The site on this target, a DUF2383 domain-containing protein from Alphaproteobacteria, poses a problem of mixed chemistry. Its helices present small alanines and greasy methionines right beside acidic side chains, while a neighbouring loop and the N-terminal segment add more polar and nonpolar groups. A binder has to cover the nonpolar surface without stranding charges away from water or a partner.

The target sequence is: MVTTVGTENSTEKLIENCILLEHDAIAAYETVIDRLESTEFRARLRDFRDDHLSHLDALKAIAGEHGVAVPESGDAKEMMTTGKIKLADFVGDDGTILRAMTTNEADTVSAYEHAVANDNLPAAMRPMVESALADERRHKDWMERNSTRG

The starting binder is a nanobody (VHH): QVKLEESGGGLVQAGGSLRLSCAASERTFNTSAVAWFRQAPGAEREFVAVIGGLEDSTYYADSVKGRFTISRDNAKVTVYLQMNNLKREDTAVYFCAVRPFFFWFVSEDRYDYWGQGTQVTVSS

This is the structural model for those sequences.
Amino acid sequence: MVTTVGTENSTEKLIENCILLEHDAIAAYETVIDRLESTEFRARLRDFRDDHLSHLDALKAIAGEHGVAVPESGDAKEMMTTGKIKLADFVGDDGTILRAMTTNEADTVSAYEHAVANDNLPAAMRPMVESALADERRHKDWMERNSTRG
Amino acid sequence: QVKLEESGGGLVQAGGSLRLSCAASERTFNTSAVAWFRQAPGAEREFVAVIGGLEDSTYYADSVKGRFTISRDNAKVTVYLQMNNLKREDTAVYFCAVRPFFFWFVSEDRYDYWGQGTQVTVSS
């Protein structure tokens, strides 16, 4: 499966959708970190979440420079607030969590791969996109390696 | 390249039931959010139901809540929509949509992969 994020036909939409992507990624991390049993995995995922927070901050600065409205929250936050995502019923091990997070990180890798190749990418945004892509590849690789450990 | 194959549509009398299936070829489907949308003639496509990729959390549009049930069978790489007590208002083309992310959304623009649709027609 291949995301369409990063393929936008306008600079404004590209920036907006990358911001939404990072909001979604951060929400996913915040959902699962405290459910991990391994203290090593919790610490590592906190580090990866902090990378996403840094990406979000850079994107917000770029949005300000381009006059793009910054999305304050997405549908995921609404669903969490209304209790429509019931995390208390989760029954699964650390491997299950890391496999689900691998799916999410593969999504962000694809999005930033598209963004790096997008003619609508602002020159000022390129360094953060390249850095974010490197971060997302590192996150994905780590999760894949550790999702098969018992 | 993921193929989504919808099935189970057809003609049914009001009050009847149908079960729609959405089958995929890739195991990432099993950790992805999967939603059903529908579009009646001349209307905008609307959200019906969604199941998440982690914990199989579900959410339903108010118009179908209590009548429709979404479920997942990871062994068959398939998601189902059980539709009970069907009404004429449920007549539409039903689409399966996938986001390769375990969180789910009600907005159709968050879904990257779409099936070609299956017709459901509810008669009196």

Residues are numbered sequentially along each chain, not by an antibody scheme. Every structure and outcome here is a computed prediction, with no affinity measurement behind it. Each step makes one mutation in the baseline, the best design so far, and is compared with it.

The first step, D112Y in the binder's CDR3, is predicted to weaken binding sharply. The aspartate hydrogen-bonds to the target's N-terminal T3 and T4, including the backbone of T4, although it also sits near the like charge of target D107. Tyrosine would remove that repulsion, yet the variant has no reliable binding pose. The short carboxylate's hydrogen bonds are probably worth more than the repulsion costs, and a bulky ring cannot easily reproduce them.

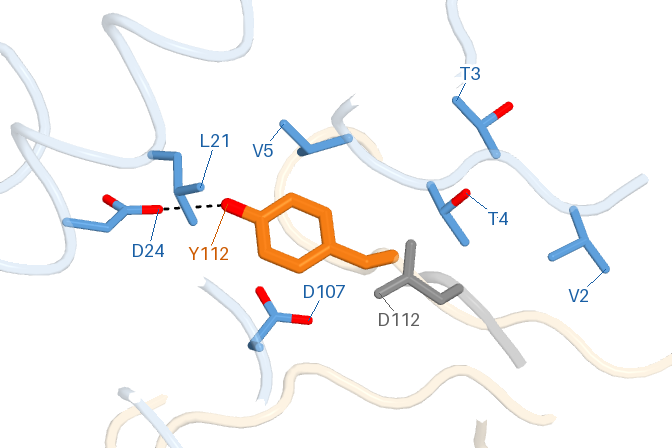
D112Y near target T3, T4 and D107, with the old side chain in gray, the new one in orange and target residues in blue. Throughout, dashed lines are the polar contacts of just the one model drawn; only those that persist from model to model count as bonds in the text.

With F105S, also in CDR3, the modelled interaction gets stronger. The phenylalanine lies against target D24, D75 and A76, whereas serine touches only D75. Elsewhere, binder D112 loses its hydrogen bond to T3. Less contact can still be an improvement: a hydrophobic ring is a poor neighbour for carboxylates, and a small hydroxyl plausibly leaves them better solvated. F105S joins the baseline.

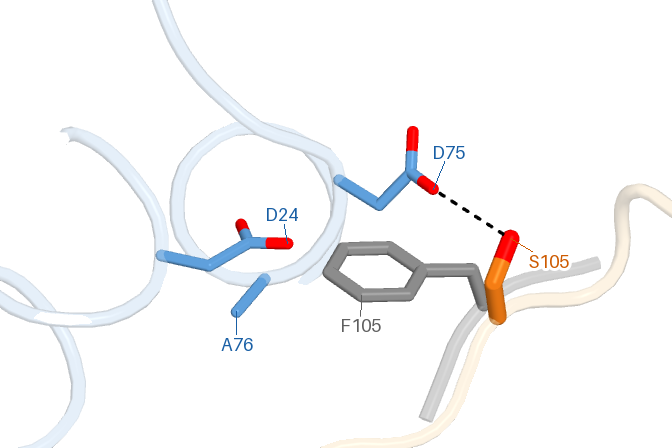
F105S beside target D24, D75 and A76.

S32Y, in CDR1, scores far below the baseline. The serine only grazes target M1 and T103, and with tyrosine no dependable complex emerges. A lightly engaged residue does not guarantee spare room, and this long, rigid side chain may not fit between the partners.

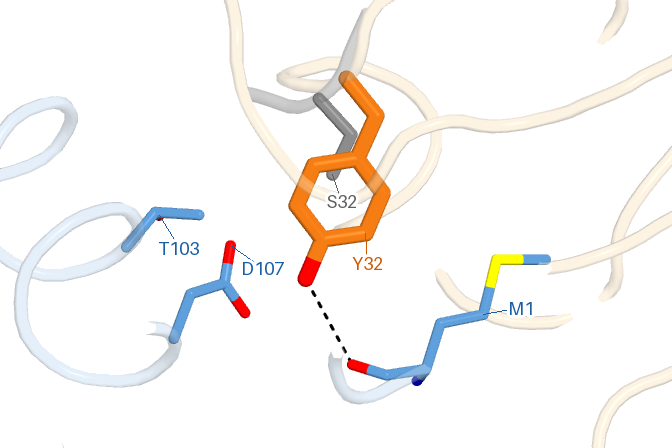
S32Y with target M1, T103 and D107.

Predicted binding is weaker with Y113L, at the end of CDR3. The tyrosine rests on target M1 and V2 and hydrogen-bonds to the backbone of V2, while leucine keeps only the contact with V2. Binder V98 and P100 also leave M1, meeting target V2 and T3 instead, and binder F101 loses touch with target D107. The target's N-terminus appears to settle differently against the branched side chain. Because ring and hydroxyl go together, this step alone cannot say which matters.

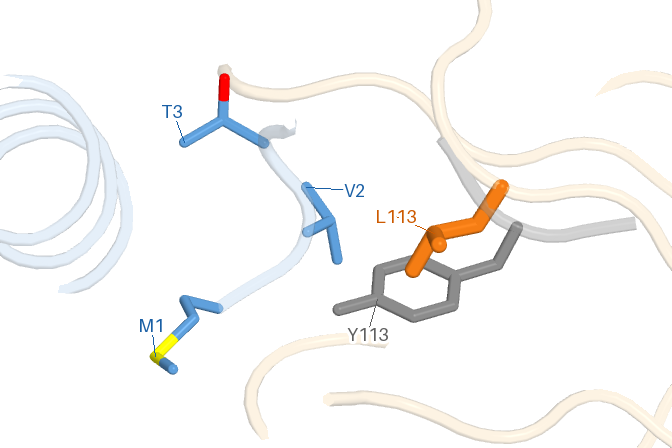
Y113L against target M1, V2 and T3.

F102P, in the middle of CDR3, makes the modelled interaction much weaker. The phenylalanine nestles among A28, A100, M101 and N104 on the target's helices, and its backbone hydrogen-bonds to N104. The proline variant cannot be placed with confidence. Proline removes the aromatic ring, lacks a backbone NH and restricts the loop's shape, and any of these could contribute.

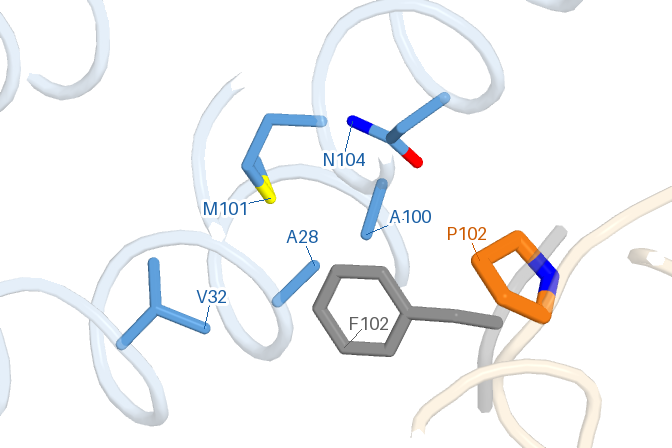
F102P among target A28, V32, A100, M101 and N104.

At the adjacent binder position, F103Y scores below the baseline. The phenylalanine contacts target A27, A28, T31 and A76. Tyrosine stays on A27 and A28 and forms hydrogen bonds to target T31 and the backbone of A27, but no longer reaches A76, while binder F101 picks up target A25. New hydrogen bonds are not automatically a gain. A hydroxyl must shed water to enter a largely nonpolar site, and here it may also nudge the ring out of its preferred seat.

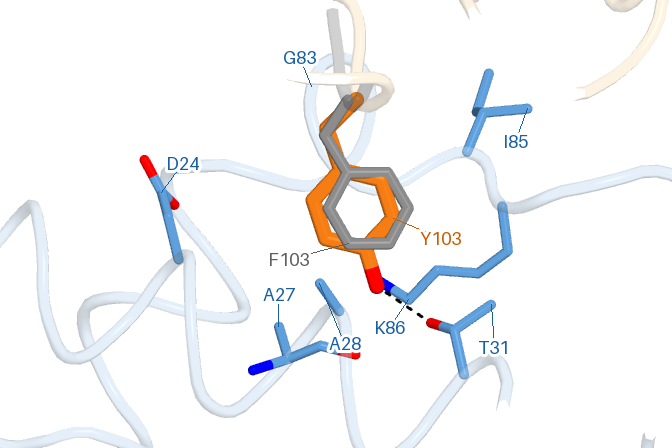
F103Y near target A27, A28, T31 and I85.

Y113F leaves predicted binding essentially unchanged. Phenylalanine keeps the contact with target M1 but gives up both the packing and the backbone hydrogen bond at target V2. Meanwhile, binder D112 regains its bond to T3, and binder L54 slips off target A100. Read alongside Y113L, this suggests that an aromatic ring against M1 is the useful feature and the hydroxyl is dispensable. The baseline keeps its tyrosine.

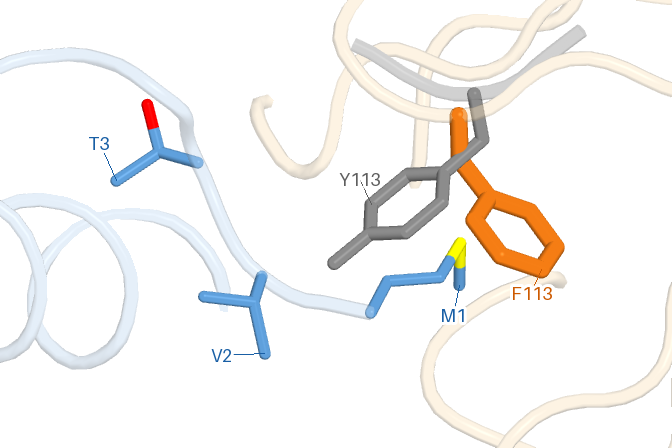
Y113F against target M1, V2 and T3.

F102G is predicted to weaken binding greatly. Glycine has no side chain to cover target A28, A100, M101 and N104, and the variant finds no convincing pose. Unlike proline, it retains a backbone NH and can adopt almost any conformation. The loss the two variants share is the ring, which points to side-chain packing, although glycine may also loosen the loop.

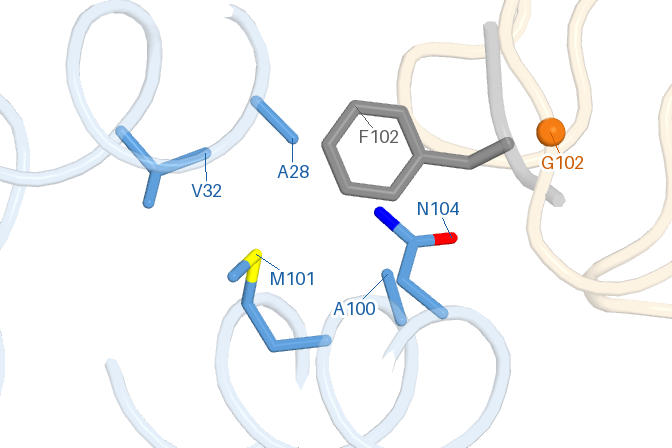
F102G, laid onto the earlier design's pose, with target A28, V32, A100, M101 and N104.

The modelled interaction also becomes far weaker with T31G in the binder's CDR1. This threonine sits against target A100 and T103 and hydrogen-bonds to T103; with glycine, the binder's placement is uncertain. Threonine offers a methyl for packing and a hydroxyl for bonding, a good match to an alanine beside another threonine. Glycine removes both and adds flexibility, so their contributions cannot be separated.

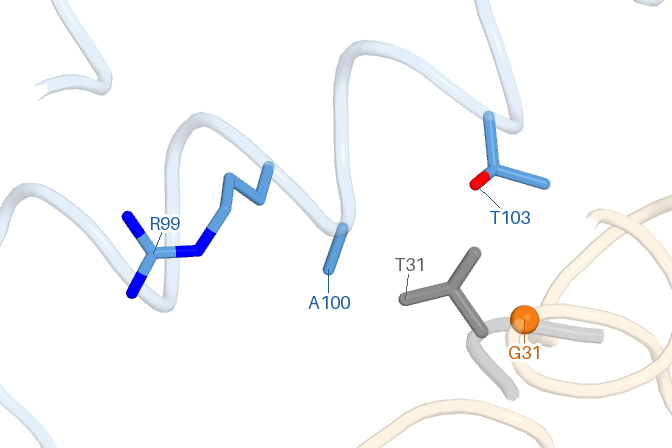
Binder mutation T31G facing target R99, A100 and T103.

R110N, in CDR3, falls far below the baseline in score. The arginine forms salt bridges with target D24 and D75 and also lies against D75. No trustworthy pose is found with asparagine. Being shorter and neutral, it probably can neither reach these carboxylates nor offset their charge, so being polar seems insufficient here.

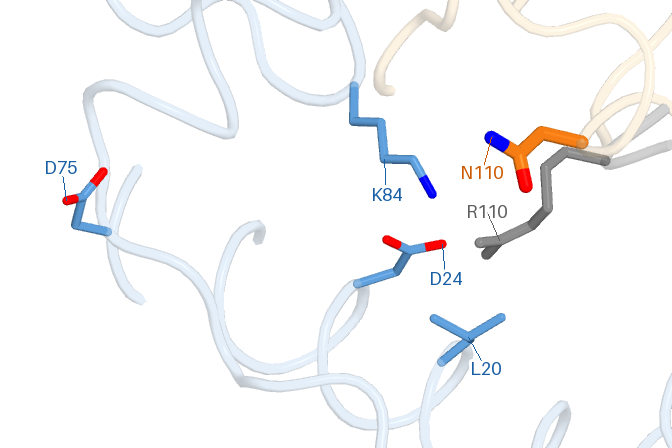
R110N with target L20, D24, D75 and K84.

E55K reverses a charge in CDR2 and scores about level with the baseline. The glutamate only brushes L87, A88 and F90 in the target's loop. Lysine lies along target D89 and V91, and binder F102 and F103 gain contact with F90, as F101 does with A25. These additions bring no net predicted benefit, which suggests a peripheral position where either charge can stay hydrated. The mutation is not carried forward.

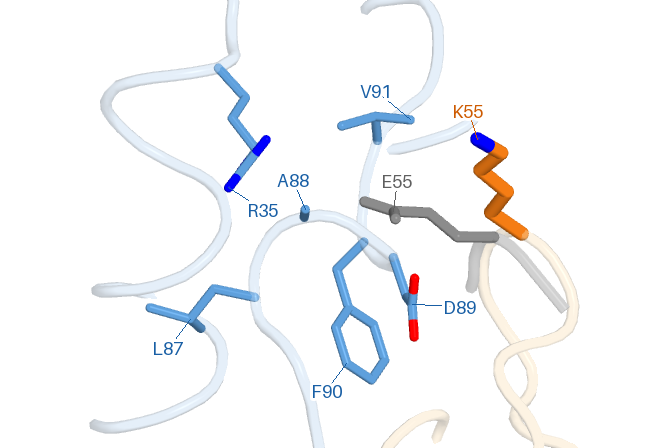
E55K beside target L87, A88, D89, F90 and V91.

W104F, in CDR3, is predicted to strengthen binding. Tryptophan contacts target M79, K84 and I85, and the smaller phenylalanine keeps K84 and I85. Around it, binder F103 gains I85, V106 gains K84, and D112 recovers its hydrogen bond to T3. The smaller ring may let the whole loop sit closer to this surface. Binder R110 loses its salt bridge to D24 but keeps D75, so the D24 pairing is evidently dispensable in this setting. The baseline now carries W104F/F105S.

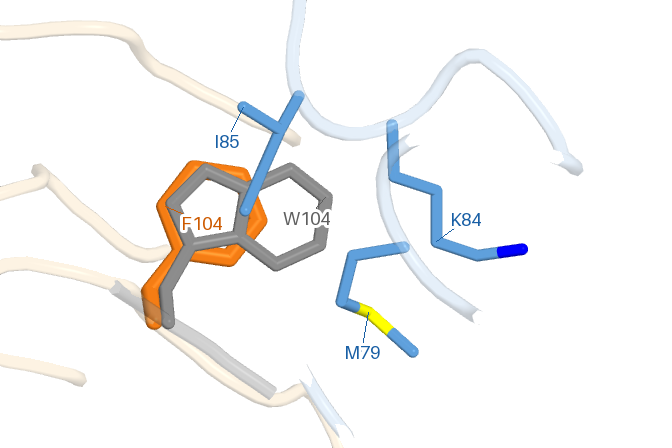
W104F against target M79, K84 and I85.

With F102V, predicted binding is much weaker. Valine preserves the backbone hydrogen bond to target N104 and still touches A100 and N104, but it falls short of A28 and M101. Neighbours lose contacts too: binder L54 with A100, F101 with A28, and F103 with A27. Hydrophobic character and the backbone bond are therefore not enough. Together with proline and glycine, valine suggests that this position needs a large side chain to span the site and support the surrounding packing.

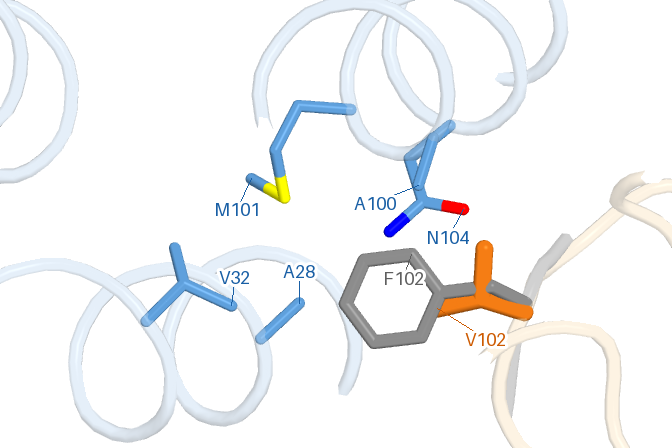
F102V among target A28, V32, A100, M101 and N104.

S32H makes no appreciable difference to the modelled interaction. Where serine scarcely reaches the target, histidine contacts target V2, T103 and D107 and hydrogen-bonds to D107. Binder R99 also gains a salt bridge to D75. However, binder T31 loses target A100, F101 loses A28, and F103 loses target T31, so the gains may be cancelled by poorer packing on the helices. The position evidently accepts a compact polar ring, though not the longer tyrosine. Serine stays in the baseline.

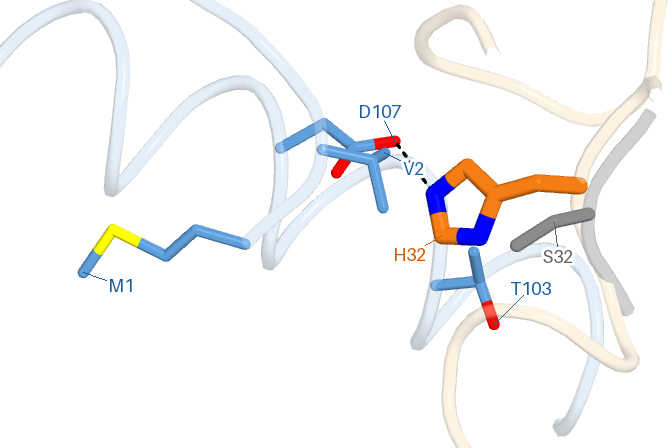
S32H near target M1, V2, T103 and D107.

S107Y, in CDR3, scores above the baseline. The serine makes no consistent contact with the target, whereas tyrosine lies against target E78 and hydrogen-bonds to it. Binder S105 also gains a hydrogen bond to D75. Tyrosine plausibly has the reach to extend the interface, with a hydroxyl suited to an acidic partner, a different setting from the mostly nonpolar one at position 103. S107Y is kept.

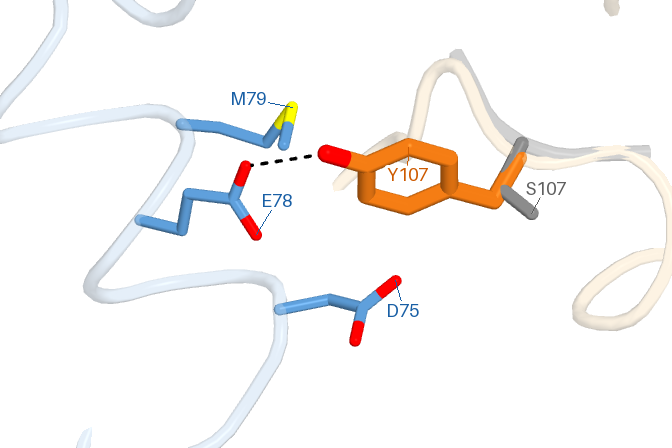
S107Y with target D75, E78 and M79.

The best design overall carries W104F/F105S/S107Y, all in CDR3. It scores far above the starting nanobody, and its interface is modelled with confidence.

Its sequence is: QVKLEESGGGLVQAGGSLRLSCAASERTFNTSAVAWFRQAPGAEREFVAVIGGLEDSTYYADSVKGRFTISRDNAKVTVYLQMNNLKREDTAVYFCAVRPFFFFSVYEDRYDYWGQGTQVTVSS

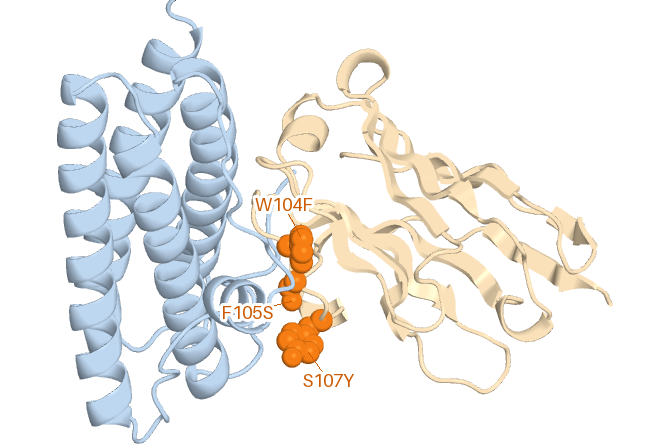
The whole final complex, with the target in pale blue, the binder in pale orange and the side chains that differ from the start as orange spheres.

For this target, the predictions favor an aromatic CDR3 centre with polar residues around it. Binder F102 spans target A28, A100, M101 and N104, flanked by F101 and by F103, which does better without a hydroxyl. At binder position 104, phenylalanine is preferred to tryptophan and lies on M79, K84 and I85 in the final model. Binder T31 supplies packing and a hydrogen bond on the helix bearing target A100 and T103.

The target's acidic side chains call for polar or positive partners: binder R99 at D24, R110 and the small S105 at D75, and Y107 at E78. Its N-terminus is best served by binder D112 bonding to T3 and T4, with an aromatic ring at position 113 against M1. Binder position 55 tolerates either charge, and position 32 accepts serine or histidine.

The predictions argue against shrinking F102, stripping the side chain from binder T31, trading R110 for a short neutral residue, placing tyrosine at binder position 32 or 112, or pressing a hydrophobic ring against target D24 and D75 from position 105. Extra contacts seem to help only when they suit the local chemistry and leave the central packing intact.